Interviewer: The target is a bacterial flavoredoxin, with this sequence: MRKEPSGSRDGNVKRRPVRRMPENTRKTGVKCVWKPGAMLFPLPVVMITSMGKDGRPNICTVAWTGTICSDPPMVSISLRKERYSYDIIRGSREFVVNVPSVRQIRVTDYCGVVSGREVDKFEKTGLTPAPASAIKTPLILECPLNLECSVKKTLDLGSHTMFIAEVVAVQVNAGLMTPSGRLALEKAGLAAFAHGGYYALGKKLGFFGYSVQKKKSNRK

The starting design is an 88-residue minibinder: SLADEKIDFRGMSIEEQLFALKKKASRLLYSGAPSKDVKNARDEFLREMRKAIKTAPPDDQKILAKAYRQSLPIFARALKQENELRRQ

Here is the predicted structure of the unmutated complex.
Amino acid sequence: MRKEPSGSRDGNVKRRPVRRMPENTRKTGVKCVWKPGAMLFPLPVVMITSMGKDGRPNICTVAWTGTICSDPPMVSISLRKERYSYDIIRGSREFVVNVPSVRQIRVTDYCGVVSGREVDKFEKTGLTPAPASAIKTPLILECPLNLECSVKKTLDLGSHTMFIAEVVAVQVNAGLMTPSGRLALEKAGLAAFAHGGYYALGKKLGFFGYSVQKKKSNRK
Amino acid sequence: SLADEKIDFRGMSIEEQLFALKKKASRLLYSGAPSKDVKNARDEFLREMRKAIKTAPPDDQKILAKAYRQSLPIFARALKQENELRRQ
Repeated sequence: MRKEPSGSRDGNVKRRPVRRMPENTRKTGVKCVWKPGAMLFPLPVVMITSMGKDGRPNICTVAWTGTICSDPPMVSISLRKERYSYDIIRGSREFVVNVPSVRQIRVTDYCGVVSGREVDKFEKTGLTPAPASAIKTPLILECPLNLECSVKKTLDLGSHTMFIAEVVAVQVNAGLMTPSGRLALEKAGLAAFAHGGYYALGKKLGFFGYSVQKKKSNRK
Repeated sequence: SLADEKIDFRGMSIEEQLFALKKKASRLLYSGAPSKDVKNARDEFLREMRKAIKTAPPDDQKILAKAYRQSLPIFARALKQENELRRQ
């Protein structure tokens, strides 16, 4: 079937798929050209806590985020200047990255579509602010992993400003620690964001380096 | 009030009990409750955590003991911070 020419489609204007492939007829090597857009998926989806001088903590959900450096440990988050959290974080130079489990995805979505300017998100969601270990900004107790961050730089990119931050402390649920001291993050029930949808992680497919691991021989 | 609410532990694991206790202390802290109420809730959480350490399997005792020691200064600093905000 001939596809009609359509208007612009990208993450900044409209969210429309260019084409759907039939489920039972997958054509190897056939490609459709899509408009340029913010299409790097899957992404983490996280709740960012911030707190200004008034001592009132706030939450905003961010998917434009990632680890950007291992040593020192650094992350980025990108925010529109219109977001309530933008001025708070710019002033405080701190935030917490709260990594939700699948059990927090509904409130994670809520915190991404409602402004903290209008509501107290901790009160509305029933999420619990709890003390951070190294910064003044509280974390979200319900989240299994919390990264305490200190802003080092900002970069204006256009629609978003990127906050570049050092991770100055990490808190994890004690139940995720093994007796050997390993963090069993695979048990945290992590989720991903992809093209407007939230997904649980599927089965483990391997570990880092497994593609070149020498297998033990059972030739005995 | 939140400070007077009792937590019903029936059917809760030790981990769920400790979570509920930390949640109560944290909510009191950030809701502006009197410092005495925050300290009482913190002390209940820490007391139950000490009990959990003593009854935990040996593999878990080291993890819980570290978490206990780390919790003391975290709550102390946060309460000092909140008290300073209230004086402004």

Where do they meet?

Designer: The binder's first and third helices lie against a site made mostly of target loops, including Thr128 to Pro131, with Leu141, Glu142 and Met177 among the other contacts. Every structure and outcome here is computed, and none is measured.

Interviewer: The first variant takes the binder's Phe19 to Glu and Ala78 to Arg. Phe19 rests on the target's Leu141 and Glu142, and Ala78 on its Pro131. Does the fit improve?

Designer: No, predicted binding worsens. Arg78 still meets Pro131, but Glu19 has no lasting contact. Trading a ring for an acid beside a leucine and a glutamate is a plausible cause, though Arg78 may share the blame.

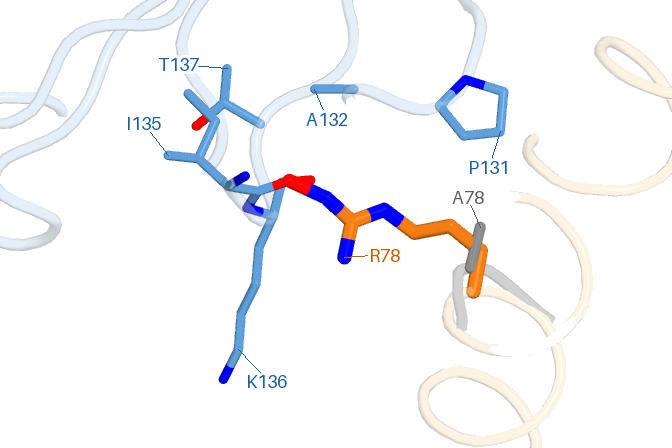
Ala78 to Arg near the target's Pro131 and Lys136, with the old side chain gray, the new one orange and target residues blue. Throughout, dashed lines are the polar contacts of just the one model drawn; the text follows the consensus of the predictions, so the two can differ.

Interviewer: Leu29 also lies against the target's Pro131. Is the Leu29 to Tyr variant a poorer binder than the running best?

Designer: Yes, it is predicted to be poorer. Tyr29 finds no stable partner, perhaps because its long, rigid ring cannot settle where leucine does.

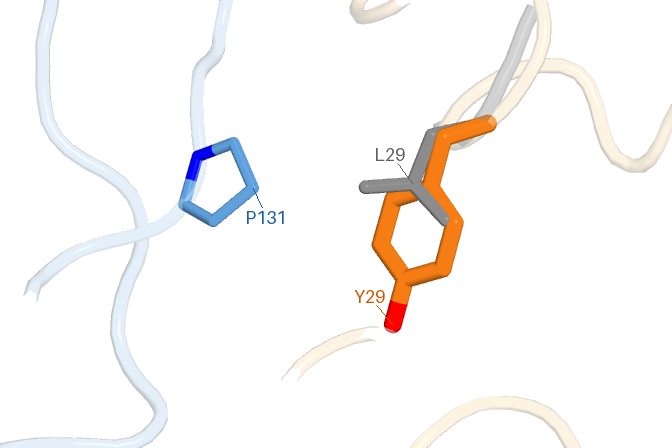
Leu29 to Tyr beside the target's Pro131.

Interviewer: Take Leu29 to Ile, Arg77 to Lys and Ala78 to Tyr. Leu29 and Ala78 contact the target's Pro131, while Arg77 grazes Ala132 to Ile135. A colleague expects poorer binding. Do you agree?

Designer: Yes, the prediction is far worse. No reliable docking emerges, so there are no contacts to interpret. Tyrosine might crowd the space alanine occupies, but the three substitutions cannot be separated.

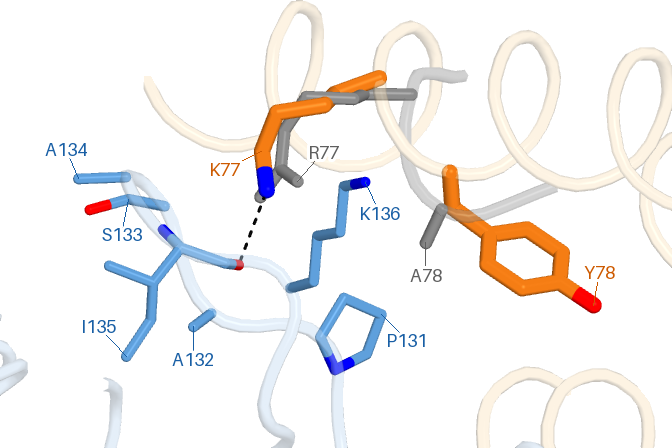
Arg77 to Lys and Ala78 to Tyr, with the target's Pro131 through Lys136.

Interviewer: Lys22 leans on the target's Leu141. Does Lys22 to Ala improve affinity?

Designer: No, predicted affinity is about steady. Ala22 only brushes Leu141, which suggests that the long side chain and its charge contribute little. The starting design remains the running best.

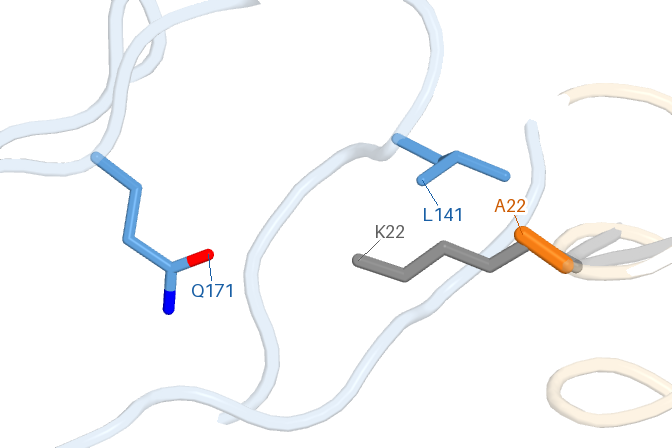
Lys22 to Ala near the target's Leu141 and Gln171.

Interviewer: Phe75 sits against the target's Pro131. Is complex formation favored or disfavored by Phe75 to Trp?

Designer: Favored in the prediction, and this becomes the running best. Trp75 has the same partner. Proline rings stack well on aromatic faces, so the broader indole probably covers Pro131 better.

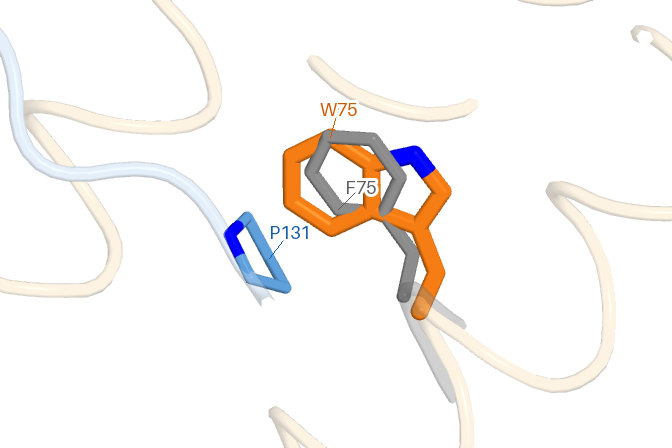
Phe75 to Trp beside the target's Pro131.

Interviewer: With Trp75 in place, consider Lys23 to Arg, Leu29 to Tyr and Arg77 to Gln. Lys23 rests on the target's Thr128, Leu29 skims Pro131, and Arg77 hydrogen-bonds to the Ser133 backbone. Is the interface more complementary?

Designer: No, modelled binding worsens. Arg23 adds hydrogen bonds to Thr128 and the Gly126 backbone, and the binder's Ile63 reaches the target's Ala174. But Tyr29 and Gln77 have no steady contacts, and the binder's Gln81 leaves Lys136. Tyr29 is a suspect, having already done poorly alone.

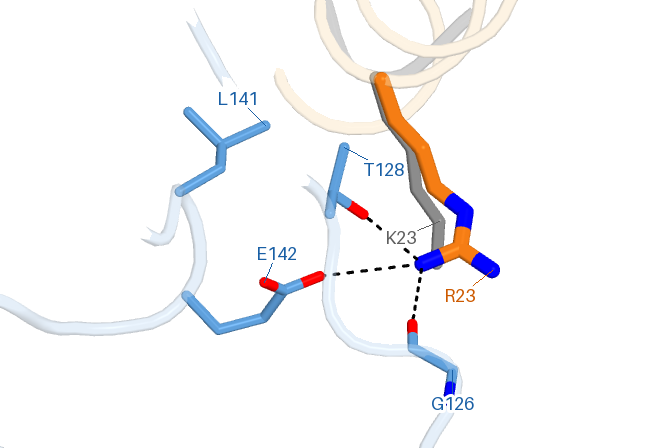
Lys23 to Arg among the target's Gly126, Thr128, Leu141 and Glu142.

Interviewer: What about Arg77 to Asn with Gln81 to Asn? Arg77 bonds to the target's Ser133 backbone, and Gln81 lies against Lys136. Is this a poorer binder?

Designer: No, it is predicted to be about equivalent, so the running best stands. Asn81 keeps the Lys136 contact, while Asn77 loses the hydrogen bond, which therefore seems dispensable.

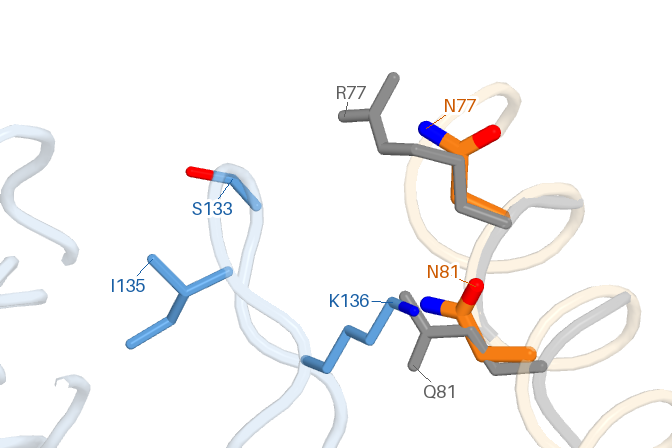
Gln81 to Asn and Arg77 to Asn, with the target's Ser133, Ile135 and Lys136.

Interviewer: Tyr30 covers the target's Pro129, Ala130, Pro131 and Pro138, and Leu85 just reaches its Lys53 and Gly55. My colleague thinks Tyr30 to Phe with Leu85 to Ala binds more poorly. Is that so?

Designer: No, computed binding is comparable, and neither is kept. Phe30 holds all four contacts, Ala85 has no steady one, and the binder's Arg77 loses its bond to Ser133. The ring at position 30 seems to suffice without its hydroxyl.

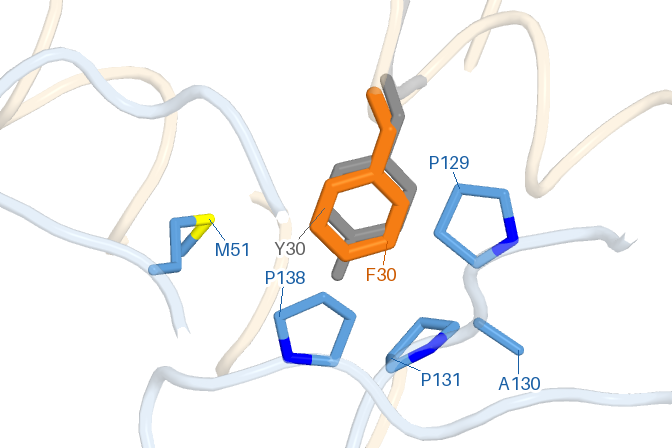
Tyr30 to Phe with the target's Met51, Pro129, Ala130, Pro131 and Pro138.

Interviewer: Suppose we pair Tyr30 to Asp, on that same proline-rich patch, with Ala78 to Arg, which is against the target's Pro131. Does affinity improve?

Designer: No, predicted affinity drops sharply, and the binder has no dependable placement. A small acid is probably a poor replacement for a ring on this nonpolar surface, though Arg78 also appears in an earlier losing variant.

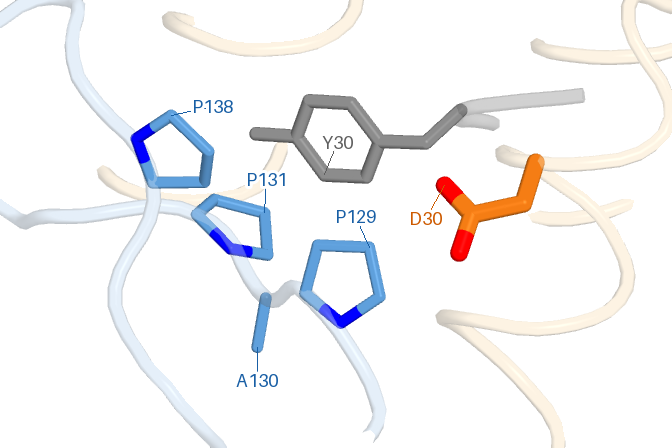
Tyr30 to Asp, laid onto the earlier design's pose, with the target's Pro129, Ala130, Pro131 and Pro138.

Interviewer: Lys23 lies on the target's Thr128. Does Lys23 to Glu favor or disfavor the complex?

Designer: The prediction strongly disfavors it. Glu23 still touches Thr128, but it puts a negative charge close to the target's Glu142. That repulsion likely outweighs a new hydrogen bond from the binder's Arg27 to Thr128 and a contact from its Arg77 to Ala134.

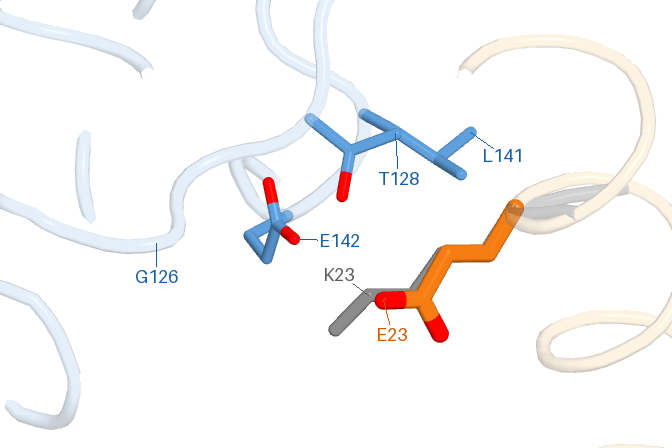
Lys23 to Glu among the target's Gly126, Thr128, Leu141 and Glu142.

Interviewer: In the running best, Arg27 only grazes the target's Thr128. Does Arg27 to Gln improve the fit?

Designer: No, predicted binding is essentially unchanged, and the substitution is set aside. Gln27 grazes Thr128 too, while the binder's Arg77 gains packing and a backbone hydrogen bond at Ala134. Position 27 apparently needs no positive charge.

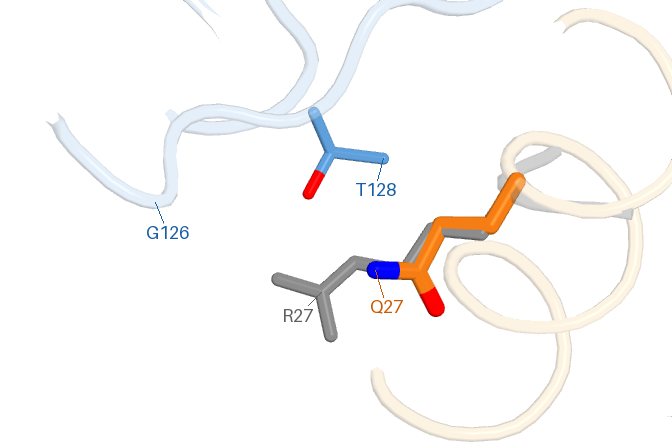
Arg27 to Gln near the target's Gly126 and Thr128.

Interviewer: Ile63 nestles against the target's Met177. Is the Ile63 to Phe variant a poorer binder?

Designer: Yes, poorer in the model. Phe63 meets Pro179 and Gly181 instead, and the binder's Arg77 picks up Ala134. The ring may be too bulky for the spot beside Met177.

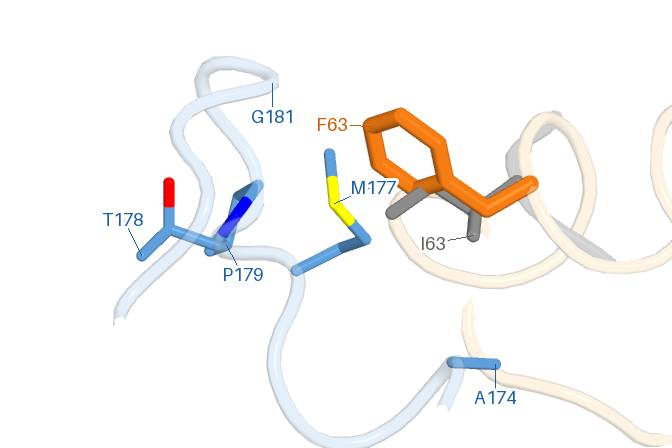
Ile63 to Phe with the target's Ala174, Met177, Thr178, Pro179 and Gly181.

Interviewer: Glu82 has no steady partner, and Leu85 lightly touches the target's Lys53 and Gly55. My colleague expects Glu82 to Met with Leu85 to Ile to weaken binding. What is your view?

Designer: It is predicted to bind more strongly, and both substitutions join the running best. Ile85 settles on the target's Gly55, and Met82 brushes its Met51 and Gly55. The binder's Tyr30 also gains Met51, and Arg27 bonds to the Leu127 backbone. The pair may extend the nonpolar contact area, but neither can be credited alone.

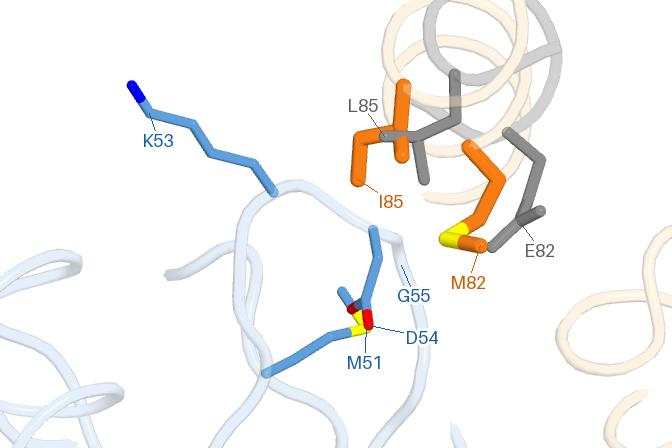
Leu85 to Ile and Glu82 to Met, with the target's Met51, Lys53, Asp54 and Gly55.

Interviewer: Now Lys22 to Asn, Arg27 to Leu and Gln81 to His. Lys22 contacts the target's Leu141, Arg27 hydrogen-bonds to the Gly126 and Leu127 backbone, and Gln81 meets Lys136. Does affinity improve?

Designer: Yes, predicted affinity improves, and all three are carried forward. Asn22 and His81 keep their partners, while Leu27 gives up the hydrogen bonds and rests on Thr128. Nonpolar packing there may be worth more than exposed hydrogen bonds, although this variant does not isolate it.

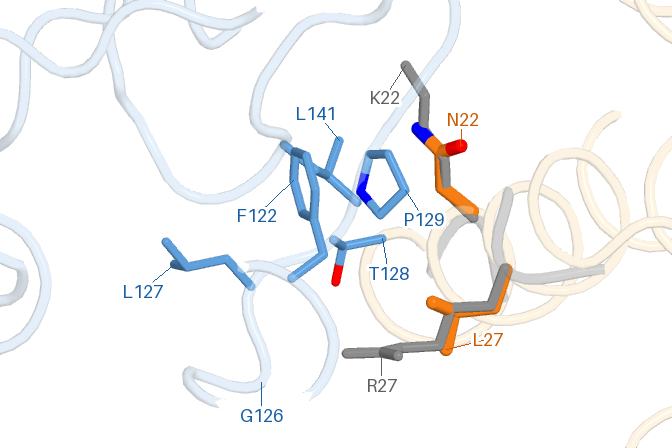
Arg27 to Leu and Lys22 to Asn, with target residues including Gly126, Leu127, Thr128 and Leu141.

Interviewer: Asn22 touches the target's Leu141, and Tyr30 now spans its Met51, Pro57, Pro129, Ala130, Pro131 and Pro138. Do Asn22 to Asp and Tyr30 to Glu favor the complex?

Designer: They heavily disfavor it in the prediction, which yields no trustworthy arrangement. As with Asp30, an acid replacing the ring is the likely problem, though Asp22 could contribute.

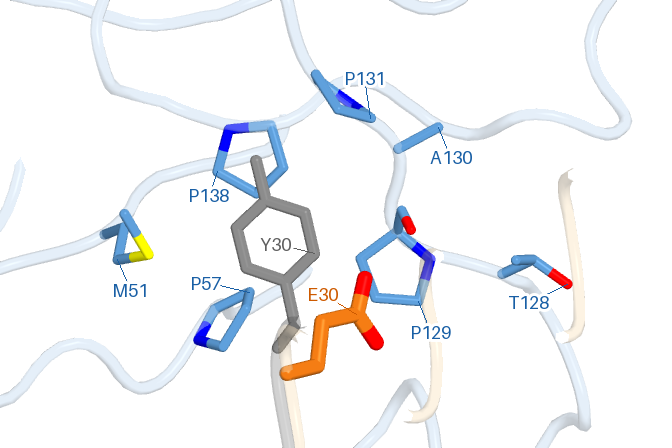
Tyr30 to Glu, laid onto the earlier design's pose, with target residues including Met51, Pro57, Pro129, Pro131 and Pro138.

Interviewer: Which design is best overall?

Designer: The one carrying Lys22 to Asn, Arg27 to Leu, Phe75 to Trp, Gln81 to His, Glu82 to Met and Leu85 to Ile. It is predicted to bind far better than the start, with a confidently modelled interface: SLADEKIDFRGMSIEEQLFALNKKASLLLYSGAPSKDVKNARDEFLREMRKAIKTAPPDDQKILAKAYRQSLPIWARALKHMNEIRRQ

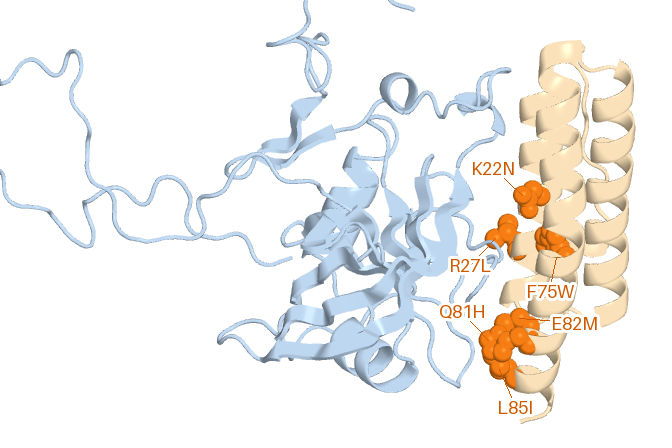
The final complex, with the target pale blue, the binder pale orange and side chains that differ from the start as orange spheres.

Interviewer: What does this target want from a binder?

Designer: The predictions favor nonpolar cover for its proline-rich loops: an aromatic ring at binder position 30 and tryptophan at 75, against the target's Pro131. They support keeping Phe19 on Leu141, Lys23 on Thr128, Ile63 on Met177, leucine over tyrosine at 29, and a small Ala78, although 19 and 78 change only in combinations. Leu27, Met82 and Ile85 belong to improved variants, while positions 22, 77 and 81 look tolerant.

The predictions argue against an acid at 23, near the target's Glu142, and against a bulky ring at 63. Acids at 19 or 30 and large residues at 78 appear only in losing combinations. Extra hydrogen bonds do not reliably help here, and close nonpolar packing without charge repulsion looks the better guide.